The starting design is a 65-residue minibinder whose three helices lie against a mostly helical surface of a flavin reductase from Micromonospora. All structures here are generated by a model, and all effects on binding are computed from them rather than measured.

Target sequence: MISHQLGQPPDGPTPDRPRPYPLHATPHTPLRPMWCCRACGRPWPCPMARLLLKTEYEDNQIGLAIYLCGLFYEATRDLYRLNPDDAPAPADMFARFVAWGPHRRPIIRG

Starting design: SLKEPVQELIKNLEQEGEDLARMILSIILKRAEEKVAEVDPESPEYKGFVAVQNEFMEVIKEYLQ

The two are predicted to dock like this:
């Protein structure tokens, strides 16, 4: 749970080594099949997960779109398996998983 | 309804992003058709995939005319 937000030098047992996750091993990943965030417990993708994904895919909006569409289907399957009579409608799933992600970069004004 | 979140996506992508939005919608519909064809109709997730297919088919007809 140690943060590097303030640029403080790392100390102790956490050396600078790579993690297996593409999101730099943050705990804001989905806990399946419920799709809550492992770190904060909010519905995934939580605000932090969205920020991290936008940052990671900053230069690859097609890749982000494809990735989020895949997660949309995995979550639809999981949530309908858990509770088919109370699963979210497709519009809610699309808004939750896909619609917020792909963005064009704003044009920089001099 | 899917209209609002699809319109939000198109707005977020703006001018040159309409092609990307259409691509996203087409990918979703194609996969829904695949899932509906391959998943056991008695499974609980079948209901979800059929719902996705129906709603996205309706939205795409509006945007592809």

The binder's first helix runs past target Phe94 toward a loop containing Pro102 and His103. Its second spans the target from Ile62 to Tyr73, and its third covers the region from Phe72 to Pro90. Throughout, residues numbered below 60 belong to the binder and those above 60 to the target. Each round edits the template, meaning the best design so far.

What happens when L25A shortens a second-helix leucine that rests on target Phe94? Computed binding stays about level, and the template is unchanged. Ala25 makes no lasting contact, but binder Ile24 now reaches Phe94, which may make up for the loss.

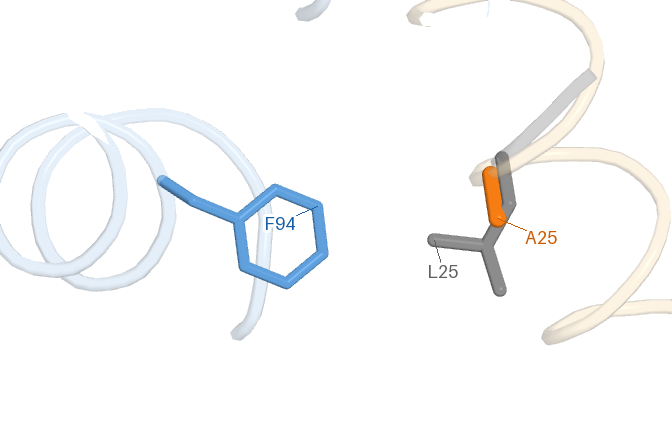
The L25A edit beside target Phe94, with the old side chain gray, the new one orange and the target blue. Dashes in these pictures mark polar contacts in a single prediction; only those that persist from model to model count as bonds in the text.

How does the third helix respond to G48Q with E55M, where Gly48 grazes target Thr76 and Tyr80 and Glu55 lies against Pro90? The calculation strongly disfavors the pair. The binder cannot be placed reliably, so there are no new contacts to interpret, and neither edit can be blamed alone.

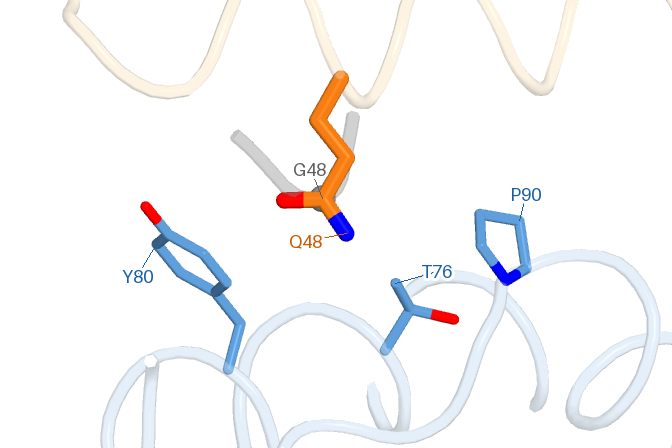
The G48Q edit with target Thr76, Tyr80 and Pro90.

What does G48Y do by itself, at the same glycine near target Thr76 and Tyr80? Predicted binding is much weaker. Tyr48 meets Tyr80 and hydrogen-bonds to the backbone of Pro88, but binder Ile28 loses its packing and backbone hydrogen bond with Tyr73. Both rounds at this position are consistent with glycine allowing a close approach that larger residues obstruct.

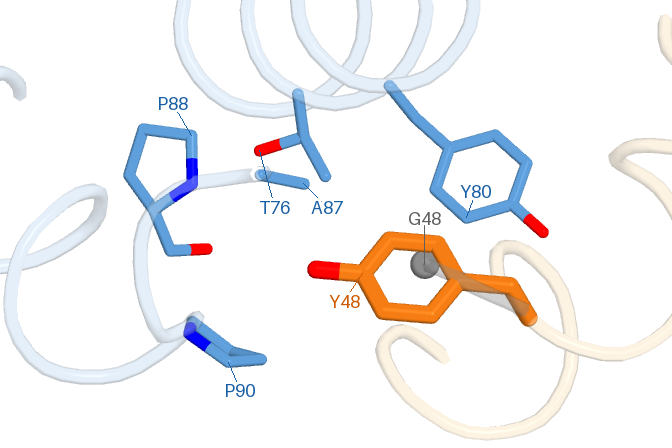
The G48Y edit with target Thr76, Tyr80, Pro88 and Pro90.

How does an aromatic ring, introduced by L25F, compare with the leucine touching target Phe94? The calculation has no clear preference, so the template stays. Phe25 only brushes Phe94. Since both alanine and phenylalanine are tolerated, this position probably contributes little to the interface.

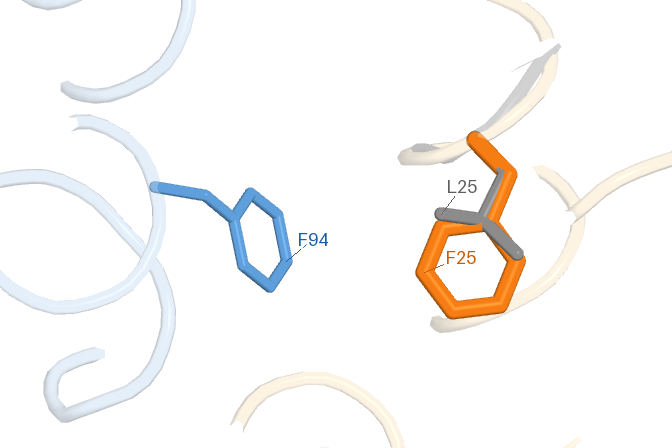
The L25F edit next to target Phe94.

What follows from L2W with F49L, when Leu2 touches target Ala91 and Phe94 and Phe49, on the third helix, lies across Tyr73, Thr76 and Arg77? The modelled interface deteriorates sharply. Both new residues keep those partners, but the binder shifts and its first helix loses contact with Ala95 and Ala99. Tryptophan may crowd the start of that helix, or leucine may cover less surface than the ring did; this round cannot separate the two.

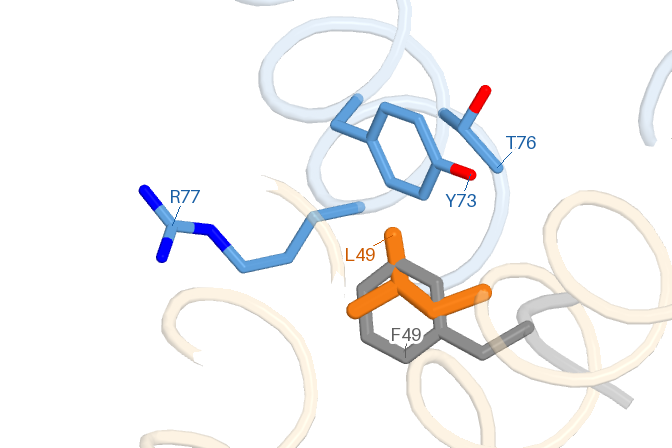
The F49L edit against target Tyr73, Thr76 and Arg77.

What if F49W enlarges that ring over target Tyr73, Thr76 and Arg77, while R31Y replaces a second-helix arginine resting on Tyr73? Predicted binding hardly moves, and neither edit is kept. Trp49 holds the same partners and Tyr31 adds Cys69, while binder Ile28 parts from Tyr73. A larger aromatic seems acceptable at position 49 in this pairing, with gains and losses perhaps cancelling.

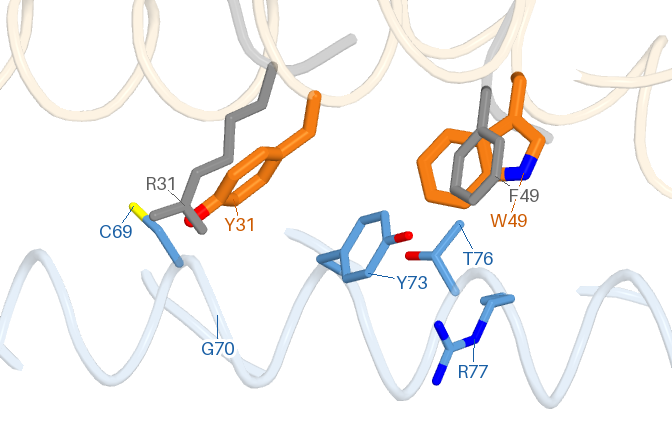
The F49W and R31Y edits with target Cys69, Tyr73, Thr76 and Arg77.

Does P5A matter, at a first-helix proline touching target Phe94 and Ala95? The variant is predicted to bind about as well as the template, which remains in place. Ala5 retains only Phe94. Alanine generally suits helices better, but proline is tolerated near their beginnings, so there may be little strain to relieve.

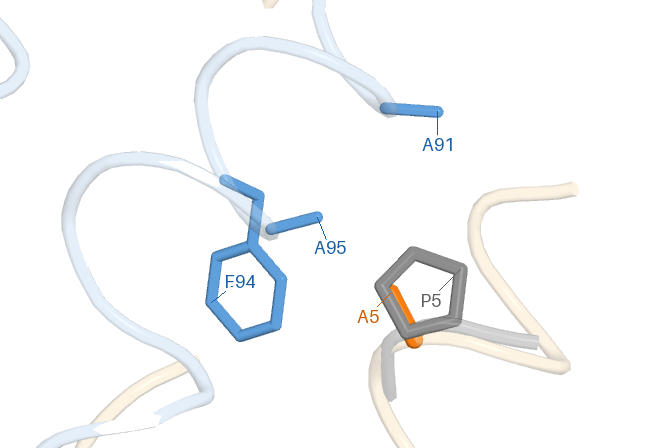
The P5A edit with target Ala91, Phe94 and Ala95, the old binder overlaid on the new pose.

How do L9F and A32P fare, given that Leu9 contacts target Phe94, Ala99 and Pro102 and the backbone of Ala32 hydrogen-bonds to Tyr73? Computed binding goes down. Phe9 newly reaches Ala65, Cys69 and Val98, while Pro32 touches Tyr73 without the hydrogen bond. Proline lacks the amide hydrogen that a helix normally uses and may distort the second helix, though the bulkier Phe9 could also be responsible.

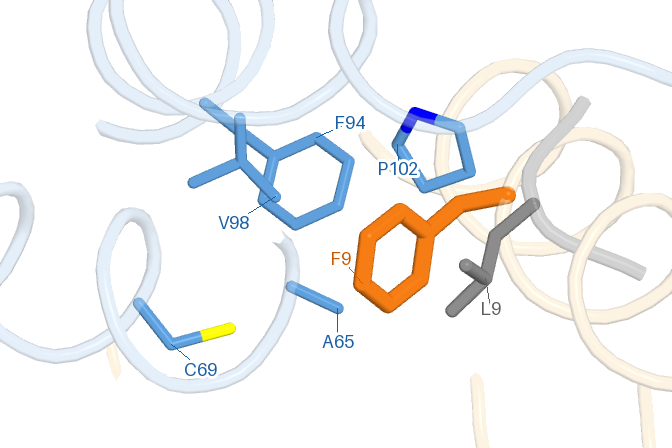
The L9F edit with target Ala65, Cys69, Phe94, Val98 and Pro102, the old binder overlaid on the new pose.

What comes of L13F with I28Q, where Leu13 meets target Pro102 and His103 and Ile28 sits among Cys69, Tyr73 and Phe94? This variant is predicted to bind far worse. Phe13 trades His103 for Gln61. Gln28 keeps Cys69 and its backbone hydrogen bond to Tyr73 but no longer packs against either aromatic ring. A polar amide plausibly suits this hydrophobic patch poorly, although its effect is not isolated.

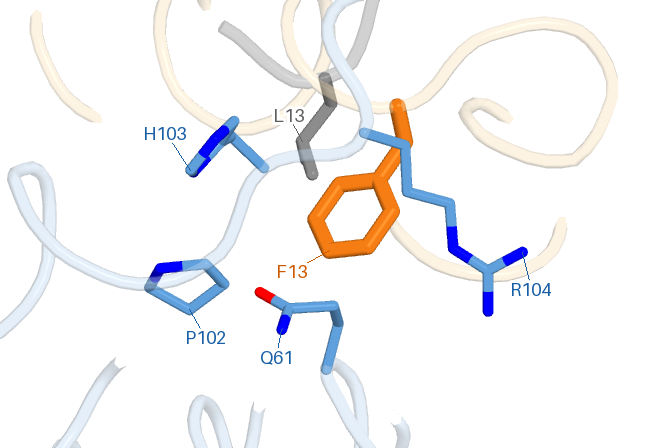
The L13F edit with target Gln61, Pro102, His103 and Arg104.

And if I28Q, at that same patch, comes with N12Q, which lengthens a first-helix asparagine touching target His103? Computed binding falls steeply, and no dependable binding arrangement emerges. The shared edit makes Gln28 the likelier cause in both rounds, though each also changes another residue.

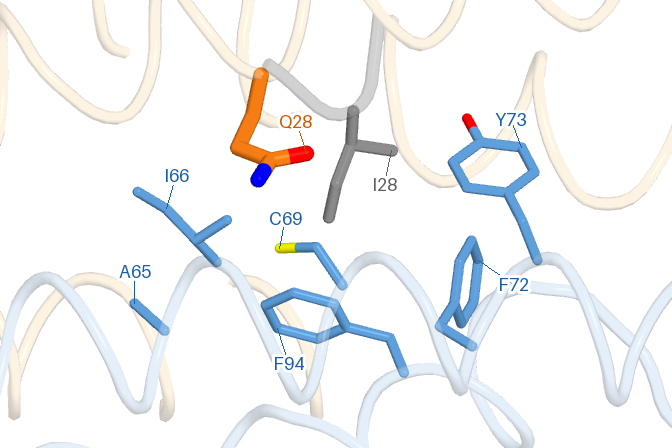
The I28Q edit with target Cys69, Phe72, Tyr73 and Phe94, the variant overlaid on the earlier design's pose.

What is the effect of N12D, at the asparagine beside target His103, together with V59I, at a third-helix valine without stable target contact? The calculation favors the pair, and both edits enter the template. Asp12 keeps His103 and forms a salt bridge with Arg104. The binder shifts, bringing Leu9 onto Val98 and Glu16 into a hydrogen bond with His103. Charge pairing is a plausible reason, but Ile59, although still off the interface, could contribute through packing within the binder.

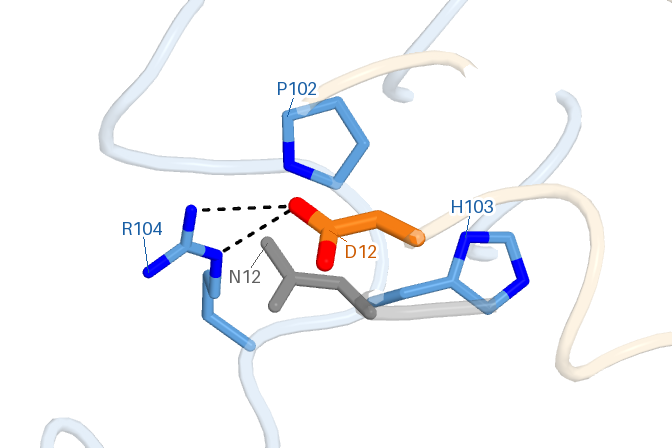
The N12D edit with target Pro102, His103 and Arg104, the old binder overlaid on the new pose.

How does this template take F56T, at a third-helix ring now lying against target Cys69, Phe72 and Phe94? Predicted binding becomes far weaker. Thr56 has no persistent partner, the binder moves, and its Leu9 leaves Val98 and Pro102. A short, polar side chain probably cannot fill the hydrophobic space that the ring occupies.

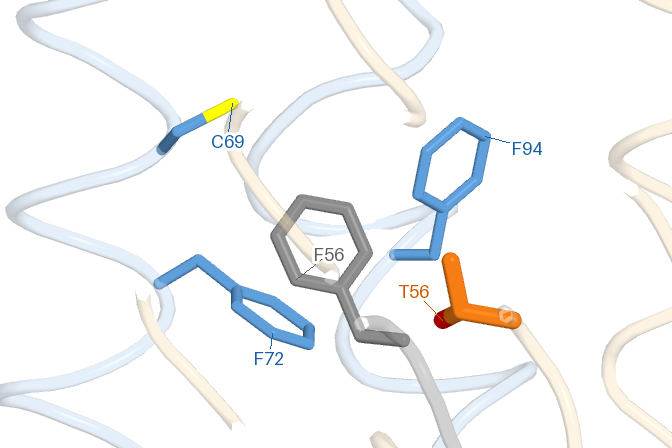
The F56T edit with target Cys69, Phe72 and Phe94.

What about I24A, which trims a second-helix isoleucine now touching target Ile62? The modelled interface improves, and Ala24 joins the template. It contacts both Ile62 and Ile66, while binder Leu13 gains Ile62 and Ala65 and Glu16 gains Gln61. The small side chain likely lets the binder settle closer to this target helix, and alanine's preference for helices may also help.

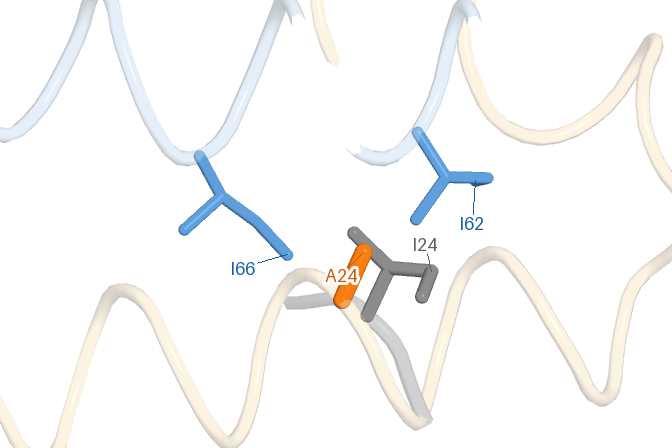
The I24A edit beside target Ile62 and Ile66.

Where do E16T and A32Y lead, when Glu16 touches target Gln61 and Ile62 and hydrogen-bonds to His103, and Ala32 rests on Tyr73? Computed binding is essentially unchanged, and the template stands. Thr16 keeps only Ile62, whereas Tyr32 lies against Cys69 and Tyr73 and hydrogen-bonds to the Cys69 backbone. One edit may offset the other, or both may matter little.

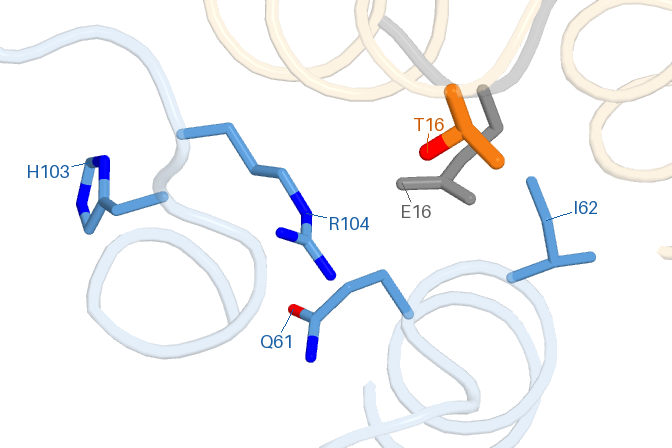
The E16T edit with target Gln61, Ile62, His103 and Arg104.

What does D12W do to a position that, in the current template, contacts target Pro102 and His103? The calculation rates the two designs about equally, so Asp12 stays. Trp12 hydrogen-bonds to Gln61 and spreads over Leu64, Ala65, Gly101 and Pro102, while binder Leu9 loses Val98 and Pro102. The Arg104 salt bridge is already absent from this template, and a negative charge here appears dispensable.

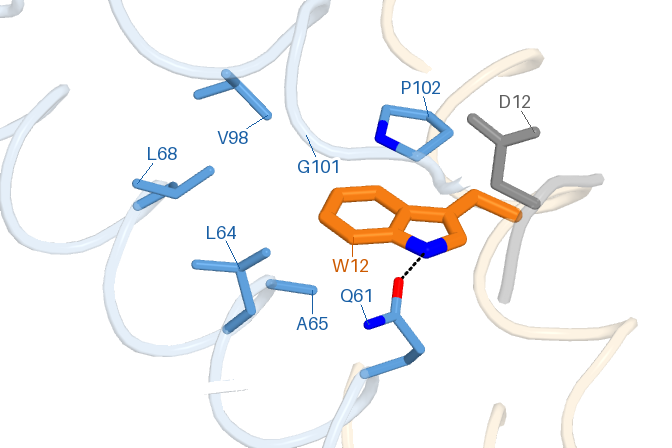
The D12W edit with target Gln61, Leu64, Ala65, Gly101 and Pro102.

How does a charge introduced by L20K affect the second helix where Leu20 touches target Ile62? Predicted binding holds steady, and the edit is not carried forward. Lys20 also touches Ile62, probably using its hydrocarbon stem while the charged tip stays in water.

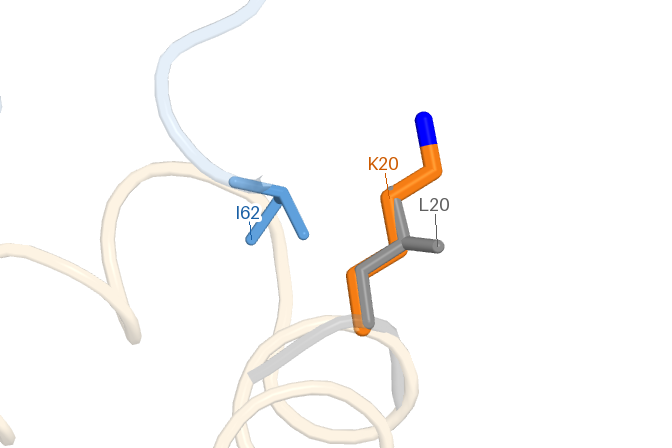
The L20K edit next to target Ile62.

What results from V6M, at a valine on target Phe94, combined with E16V, at the glutamate beside Gln61, Ile62 and His103? The modelled interface is about as good as before, leaving the template as it is. Met6 keeps Phe94, and Val16 keeps only Ile62. As with threonine, giving up the His103 hydrogen bond has no evident net cost, which suggests that it is optional, though both rounds include a second edit.

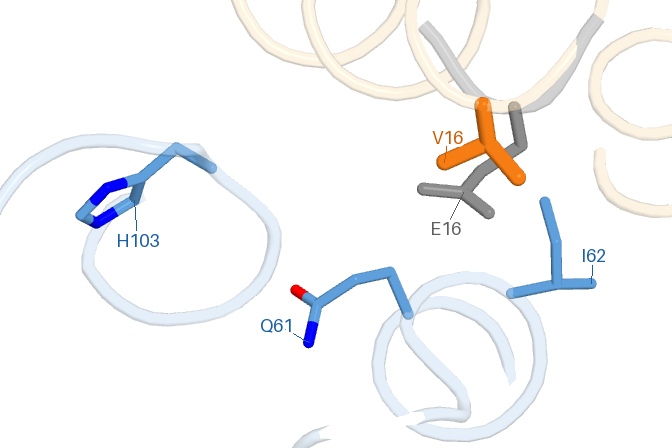
The E16V edit with target Gln61, Ile62 and His103.

How do L2Y and I28M compare with Leu2, on target Pro90 and Phe94, and Ile28, on Ile66 and Cys69? Computed binding is much the same, and neither edit is adopted. Tyr2 adds Phe72 and Ala91, while Met28 adds Ala65 and preserves the backbone hydrogen bond to Tyr73. Set beside the glutamine variants of an earlier template, this fits a preference for nonpolar side chains at position 28.

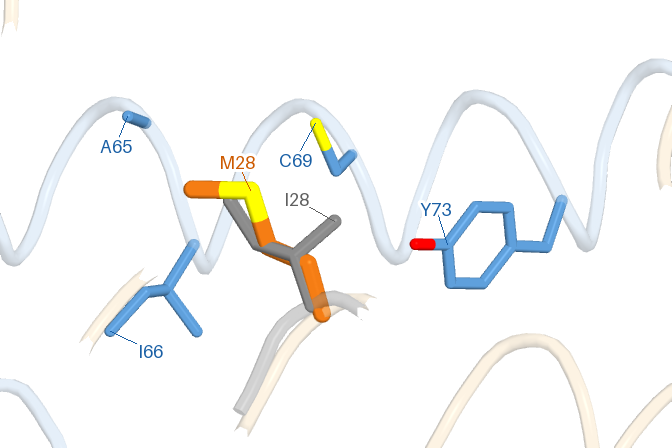
The I28M edit with target Ala65, Ile66, Cys69 and Tyr73.

The best design of the series carries N12D, I24A and V59I, and it is predicted to bind far better than the starting design.

Final sequence: SLKEPVQELIKDLEQEGEDLARMALSIILKRAEEKVAEVDPESPEYKGFVAVQNEFMEIIKEYLQ

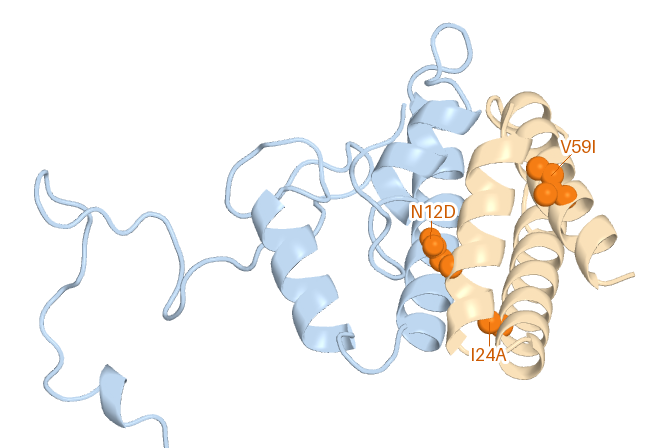
The whole final complex, with the target pale blue, the binder pale orange and the side chains that differ from the start as orange spheres.

Against this target, the predictions favor a closely fitted hydrophobic center. Binder position 56 is best served by its phenylalanine, which lies among target Cys69, Phe72, Tyr73 and Phe94. Paired edits suggest a nonpolar residue such as isoleucine or methionine at position 28, against Ile66 and Cys69, and an aromatic ring at position 49, over Tyr73, Thr76 and Arg77. Small residues are favored where the helices appear to approach closely: alanine at position 24, facing Ile62 and Ile66, and glycine at position 48, near Thr76 and Tyr80.

Aspartate at position 12, beside the target's Pro102 loop, is favored together with isoleucine at 59, although tryptophan at 12 does about as well once Ala24 is present. Positions 5, 20 and 25 tolerate the replacements tried, as do 6 and 16 in combination, and extra contacts alone do not ensure stronger computed binding. The predictions argue most directly against bulk at position 48 and a small polar residue at 56, and more tentatively against glutamine at 28, proline at 32, and tryptophan at 2 paired with leucine at 49.